# A nanobody against a (p)ppGpp synthase/HD superfamily hydrolase

The target is a bacterial (p)ppGpp synthase/HD superfamily hydrolase, possibly one domain of a larger protein. Its site is mostly helical and mixes nonpolar side chains with polar and charged ones.

Target sequence: MIDKARSFAVAAHGNQLYGDLPYHTHLDAVVGLLEPYGEQAQVIGYLHDVVEDTGVTITQVERLYGKLVADAVEILSDEEGENRALRKIKTYQKMARVKEELQIALVVKVADRLANVQACHEMHRLDKLAMYQKEHEVFRQSLYRPGLCEPLWEELEQAIQS

Starting nanobody: DVQLVESGGGLVQPGGSLRLSCAASESIFSGNAMAWYRQGPGEQRELVAVITSTEYTIYADSVKGRFTISRDNAKNMVYLLMSNLRPEDTAVYYCNRIVGEPWGQGTQVTVSS

Predicted starting complex, target first:
Amino acid sequence: MIDKARSFAVAAHGNQLYGDLPYHTHLDAVVGLLEPYGEQAQVIGYLHDVVEDTGVTITQVERLYGKLVADAVEILSDEEGENRALRKIKTYQKMARVKEELQIALVVKVADRLANVQACHEMHRLDKLAMYQKEHEVFRQSLYRPGLCEPLWEELEQAIQS
Amino acid sequence: DVQLVESGGGLVQPGGSLRLSCAASESIFSGNAMAWYRQGPGEQRELVAVITSTEYTIYADSVKGRFTISRDNAKNMVYLLMSNLRPEDTAVYYCNRIVGEPWGQGTQVTVSS
Repeated sequence: MIDKARSFAVAAHGNQLYGDLPYHTHLDAVVGLLEPYGEQAQVIGYLHDVVEDTGVTITQVERLYGKLVADAVEILSDEEGENRALRKIKTYQKMARVKEELQIALVVKVADRLANVQACHEMHRLDKLAMYQKEHEVFRQSLYRPGLCEPLWEELEQAIQS
Repeated sequence: DVQLVESGGGLVQPGGSLRLSCAASESIFSGNAMAWYRQGPGEQRELVAVITSTEYTIYADSVKGRFTISRDNAKNMVYLLMSNLRPEDTAVYYCNRIVGEPWGQGTQVTVSS
């Protein structure tokens, strides 16, 4: 399932870049952080941007990977809105209402954010890092759940502050 | 034991100004981003403005340039200064953090010619 999801996502993202690197670089980094959290988290990790960034639909994801994965990917996709800052707030508010089995989407989102922040440090993207630092308070307020992926949160807090 | 009290609403003419206040318990306020929302008749509650604990601000495009959100961290207060008010700003205004319940009773703002 994980290898199938990787191949699907790599094909769907095509020639998309992450900085100067192929987009799968980002996907692999995210999924690497998700290994302790099981196969479904890793599948969702590979698929988390396919609906937002490609022509793949939620219906296609549900058909291929089931309802839980599709619902998680939908939660991870940005809400529509008038400007980036407001769109992100609305997305975080959606995530704040996530409960029970769908909290796996929150784990994936934290790993995604950590991977992005780590990449900012590695690539020296100070503009992007500053953006994540400004968002962090609202991000944490919306996504943090006591006992859920605490090691990822610890790493993220350190990375965002450095 | 969570408490939110909105005040400062009223009836105002178009082009007028009002200053809304929100008293929040420390458990809601301290270290948290705070926001103003509004809900018109028959509408869903919508986000109007956000202010982080470090005073970074975000506004809905419909109010940008006319509304100013601010906070007093020593008093656990959030404010919304509304200027150049329009009839479409008529709503019940609520404050809260970005995530959570409960909601206060809100404060009614009516902009009427």

The site comprises target loop residue N83 and two helical stretches: A85, L86, I89, Y92, Q93 and A96, then K134, E137, V138, Q141 and S142. Numbering is sequential along each chain and follows no antibody scheme. All structures and binding outcomes here are computed, not measured.

## CDR3 and CDR2 along the helices

Q: Binder I98, in CDR3, rests against target I89 and V138. How does I98Y compare with the starting design?

A: It ranks about the same. Tyrosine keeps both contacts and also reaches target Q93, so there appears to be room for a ring, though no reward for it.

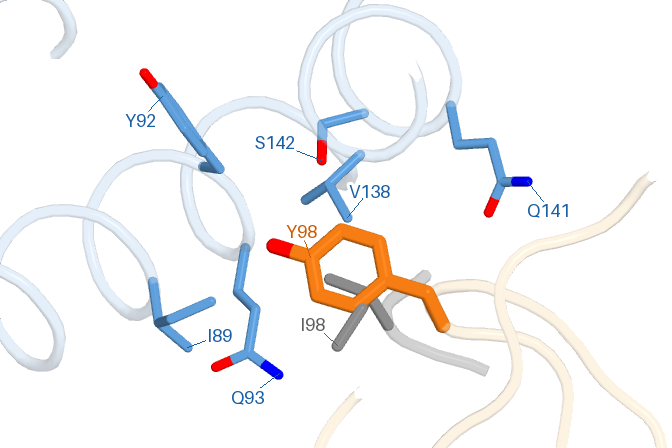
I98Y, with the old side chain gray, the new one orange, and target residues including I89, Q93 and V138 blue. The close-ups each come from a single predicted structure, whose polar contacts are dashed; the text counts only contacts that most of the models share.

Q: What if I98P replaces the same isoleucine, beside target I89 and V138?

A: Predicted binding is far weaker, and the nanobody cannot be placed reliably. Proline probably restricts the loop while losing isoleucine's reach.

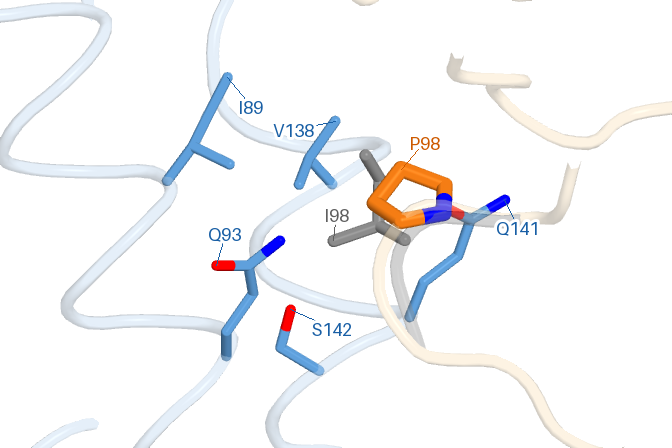
I98P near target I89 and V138.

Q: Binder T52, in CDR2, only grazes target E137. What does T52R do?

A: This design scores far below the start and yields no dependable model of the complex. Arginine could in principle pair with glutamate, but it may be too long for this spot.

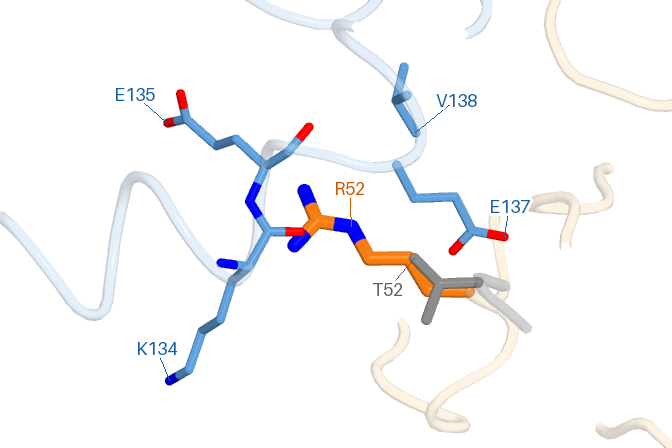
T52R near target K134, E135, E137 and V138.

Q: I98F puts a plain aromatic ring where isoleucine meets target I89 and V138. How does it fare?

A: It scores level with the start. The ring contacts target Y92 and V138, leaving I89, while binder V99 gains target Q141. These gains and losses may cancel.

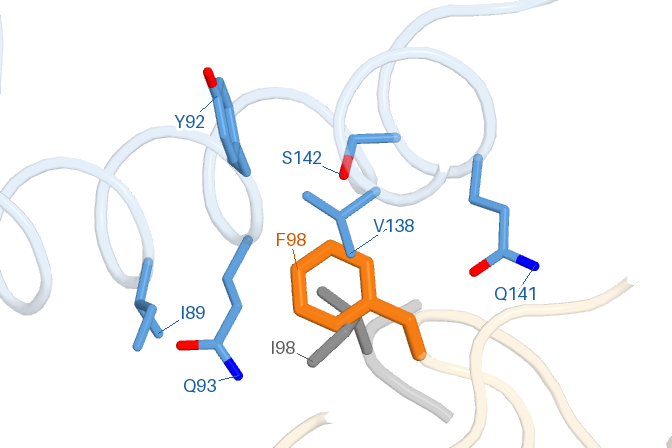
I98F near target I89, Y92, V138 and Q141.

Q: Binder S53, in CDR2, hydrogen-bonds to target E137 through both backbone and side chain. What follows from S53T?

A: Predicted binding hardly moves. Threonine retains a hydroxyl and both bonds, and its added packing against E137 seems to matter little.

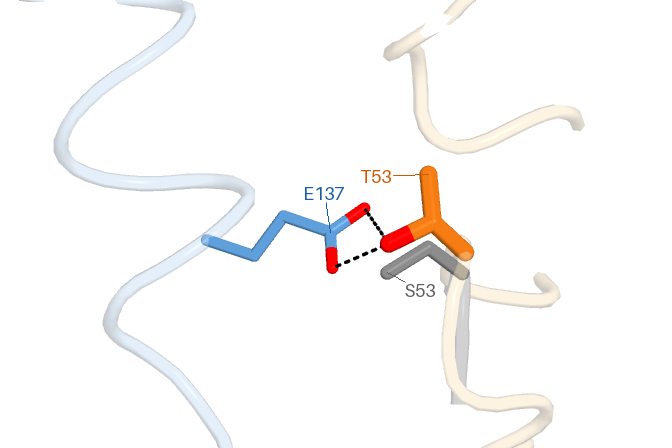
S53T beside target E137.

Q: I98S puts a small polar residue in place of the isoleucine touching target I89 and V138. Where does it rank?

A: Far worse than the start, with no trustworthy placement on the target. Since isoleucine, tyrosine and phenylalanine perform alike, this position likely needs substantial nonpolar surface.

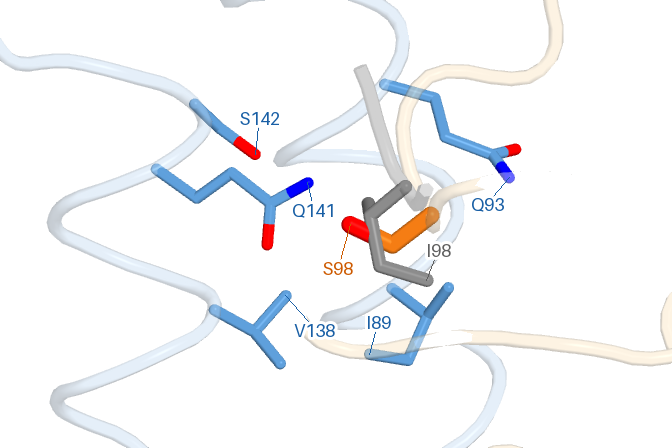
I98S near target I89 and V138.

## CDR1 near target Q141 and E137

Q: Binder N32 lies against target Q141 and hydrogen-bonds to it. What is the effect of N32P?

A: The ranking is essentially unchanged. Proline still touches Q141 without the hydrogen bond, which suggests that this bond contributes little.

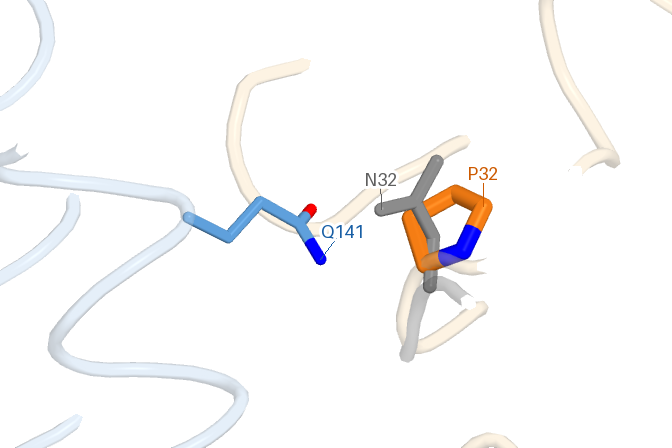
N32P beside target Q141.

Q: Binder G31 has only a glancing contact with target E137. How does G31Y compare?

A: It roughly ties with the start, which remains the best design so far. Tyrosine also just skims E137, so its bulk apparently goes unused.

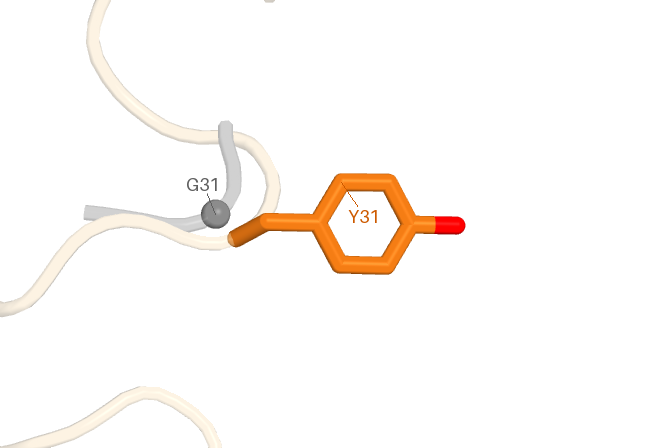
G31Y, with no target residue near enough to draw.

## Around target A85, I89 and A96

Q: Binder V99, in CDR3, sits against target A96 and S142. What happens with V99F?

A: Predicted binding is stronger, and this becomes the best design so far. Phenylalanine keeps both contacts and adds target Y92, Q93, V138 and Q141, although binder I98 loses V138. The ring probably fills space between the helical stretches that valine cannot.

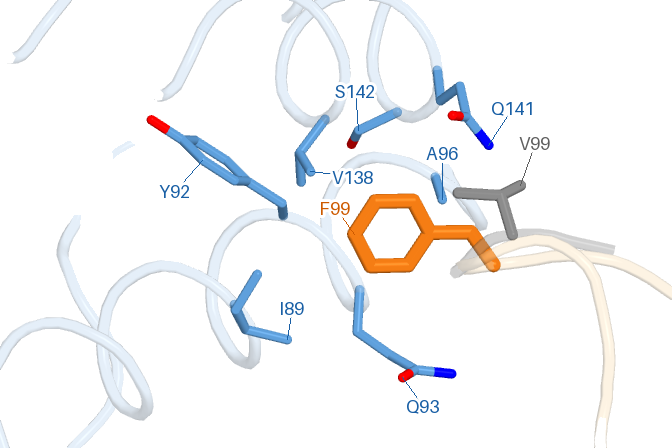
V99F among target Y92, Q93, A96, V138, Q141 and S142.

Q: With V99F carried forward, binder I58 in CDR2 lightly brushes target A85 and I89. What does I58L do?

A: It ranks worse than the best design so far. Leucine brushes the same residues, so the contacts do not explain the drop.

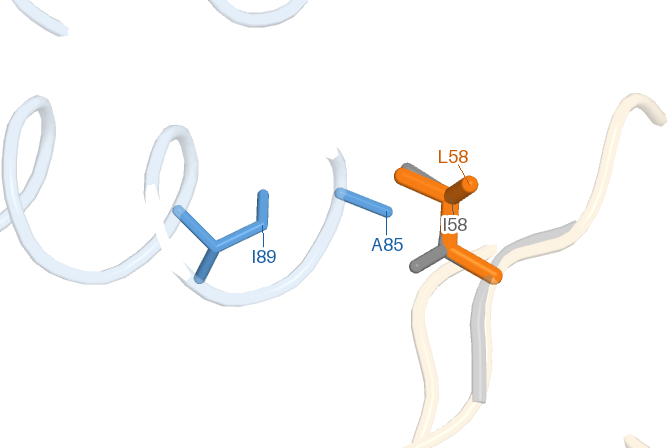
I58L near target A85 and I89.

Q: I58G removes the side chain that skims target A85 and I89. How does that design fare?

A: It scores far below the best design so far, and its binding position is uncertain. Glycine may loosen the local backbone. Together with the leucine result, this hints that isoleucine's branching near the backbone supports the binder's shape.

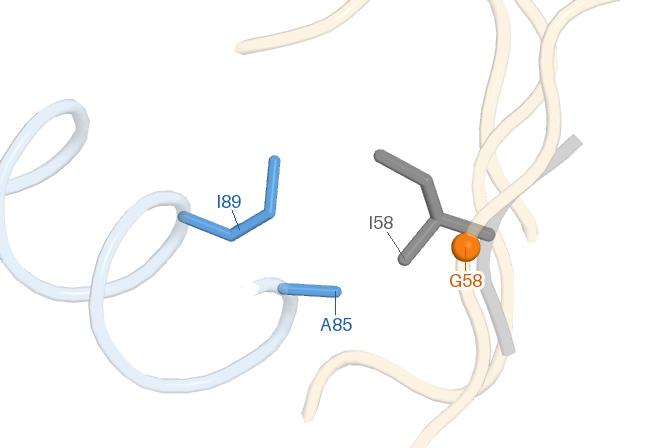
I58G near target A85 and I89.

Q: Next to F99, binder I98 now leans on target Q141 and makes a backbone hydrogen bond to it. What comes of I98L?

A: The design ranks better, so the best design so far is now V99F+I98L. Leucine keeps the backbone bond and packs against target V138, while binder T52 settles against target E137. Its different branching may fit better beside the phenylalanine.

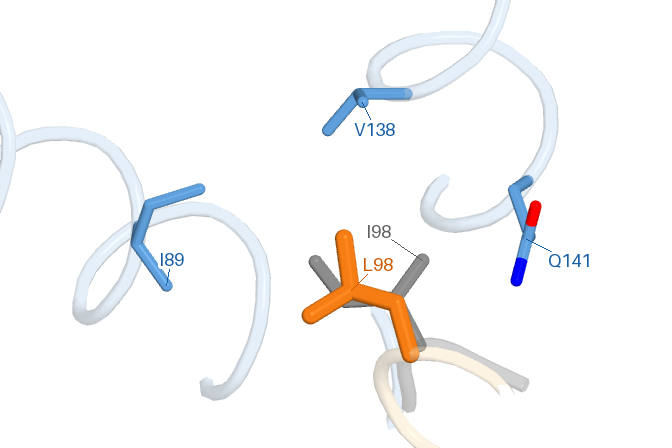
I98L near target I89, V138 and Q141.

## CDR2 and CDR3 across the site

Q: Binder T52 now rests against target E137. What happens when T52V swaps its hydroxyl for a methyl group?

A: Predicted binding becomes much weaker. Valine still touches E137 and binder I58 gains target I89, but binder S53 loses both hydrogen bonds to E137. Given the arginine result too, a small hydroxyl-bearing residue may be needed to position this loop.

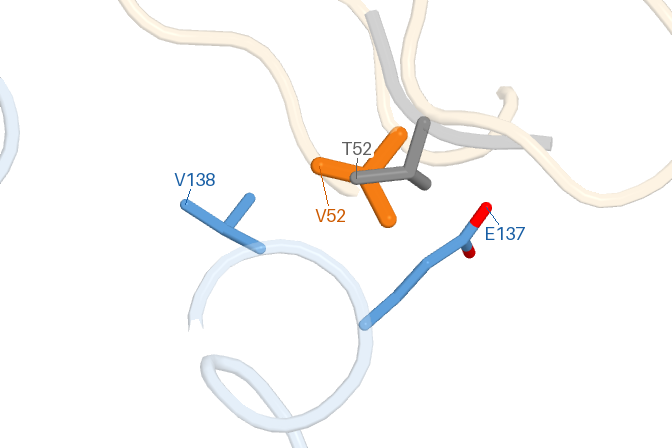
T52V near target E137 and V138.

Q: Binder F99 contacts target Y92, Q93, A96, V138 and S142. How does F99N compare?

A: It ranks far worse than the best design so far. Asparagine retains only A96, although binder I58 gains target I89. A small polar amide is probably a poor substitute for nonpolar packing here.

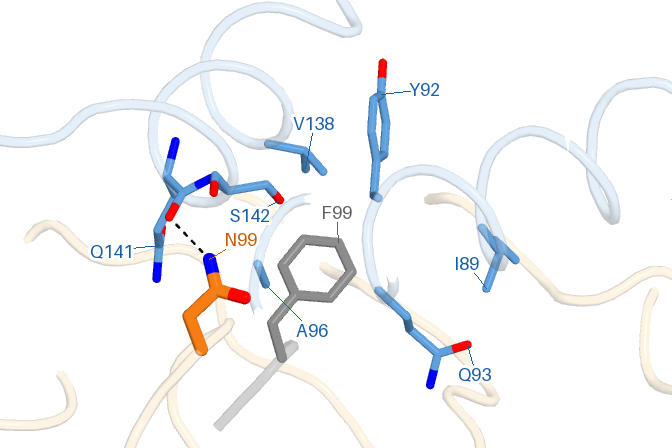
F99N among target Y92, Q93, A96, V138 and S142.

Q: What if F99P replaces the ring spanning that same patch, from target Y92 to S142?

A: The design scores far below V99F+I98L, and no reliable complex emerges. Proline lacks the ring's reach and may also distort CDR3.

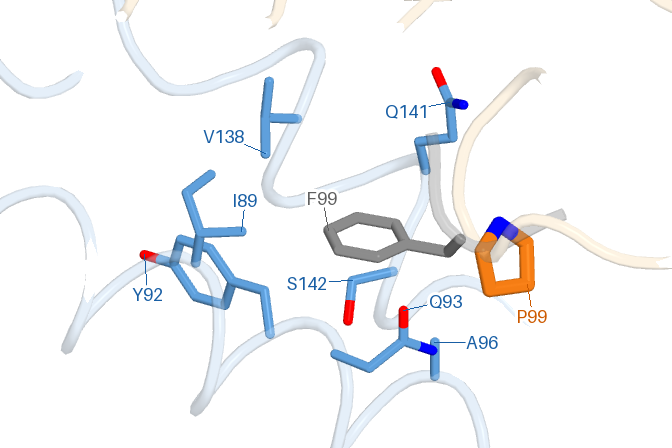
F99P laid onto the earlier design's pose, near target Y92, A96, V138 and S142.

Q: Binder T54, in CDR2, makes only faint contact with target E137. What does T54W do?

A: It scores above the best design so far, and the change is kept. Tryptophan lies against target K134, while binder T52 loses its packing with target E137. The broad ring likely suits lysine's long hydrocarbon stem, and may also interact with its charge.

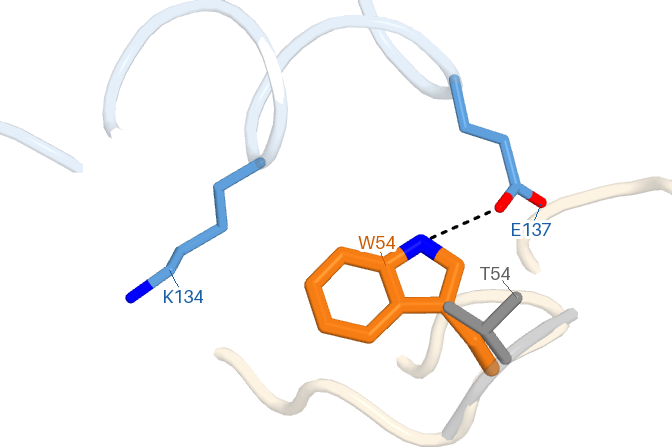
T54W near target K134 and E137.

Q: In V99F+I98L+T54W, binder Y59 in CDR2 just reaches target N83 and L86. What is the effect of Y59L?

A: Predicted binding stays about the same, and the change is not kept. Leucine grazes only N83, consistent with a peripheral position.

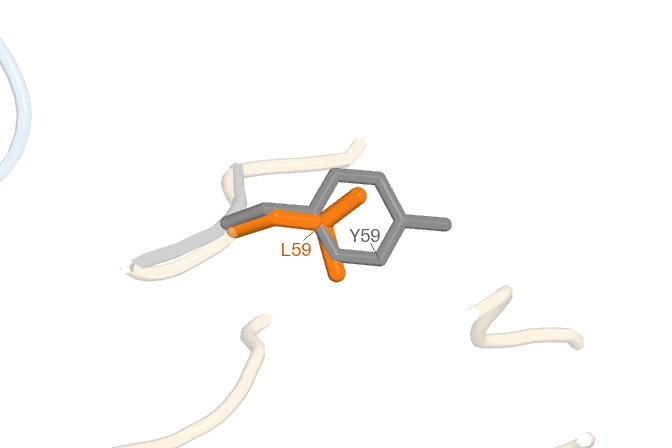
Y59L, with no target residue near enough to draw.

## The whole interface

The best design overall is V99F+I98L+T54W. It ranks far better than the start, and its interface is predicted with moderate confidence.

Final nanobody: DVQLVESGGGLVQPGGSLRLSCAASESIFSGNAMAWYRQGPGEQRELVAVITSWEYTIYADSVKGRFTISRDNAKNMVYLLMSNLRPEDTAVYYCNRLFGEPWGQGTQVTVSS

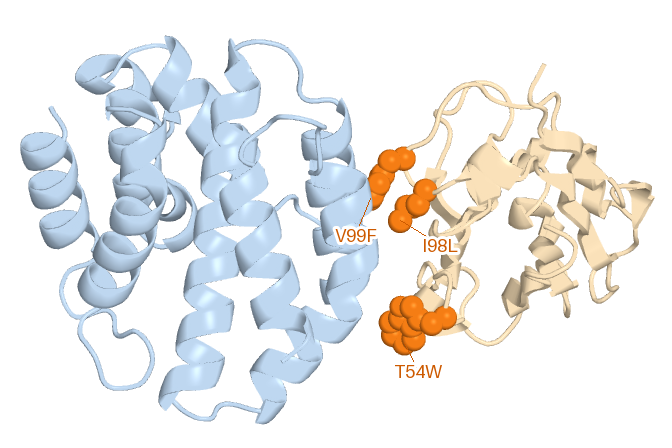
The final complex, with the target pale blue, the binder pale orange and the changed side chains as orange spheres.

In CDR3, the predictions favor phenylalanine at binder position 99, bridging target Y92, Q93 and A96 to V138 and S142. Beside it they favor leucine at 98, with its side chain on target V138 and a backbone bond to Q141.

In CDR2, they favor threonine at 52, serine or threonine at 53 to hydrogen-bond with target E137, and isoleucine at 58. Tryptophan at 54 joins binder Y56 against target K134. The final model also has binder A33 making backbone bonds to target E137 and Q141, binder L47 on target I89, and binder D61 bonded to target N83, though no change tests these.

Binder positions 31, 32 and 59 tolerate the one change tried at each. The predictions disfavor proline or a small polar residue at 98 or 99, arginine or valine at 52, and leucine or especially glycine at 58.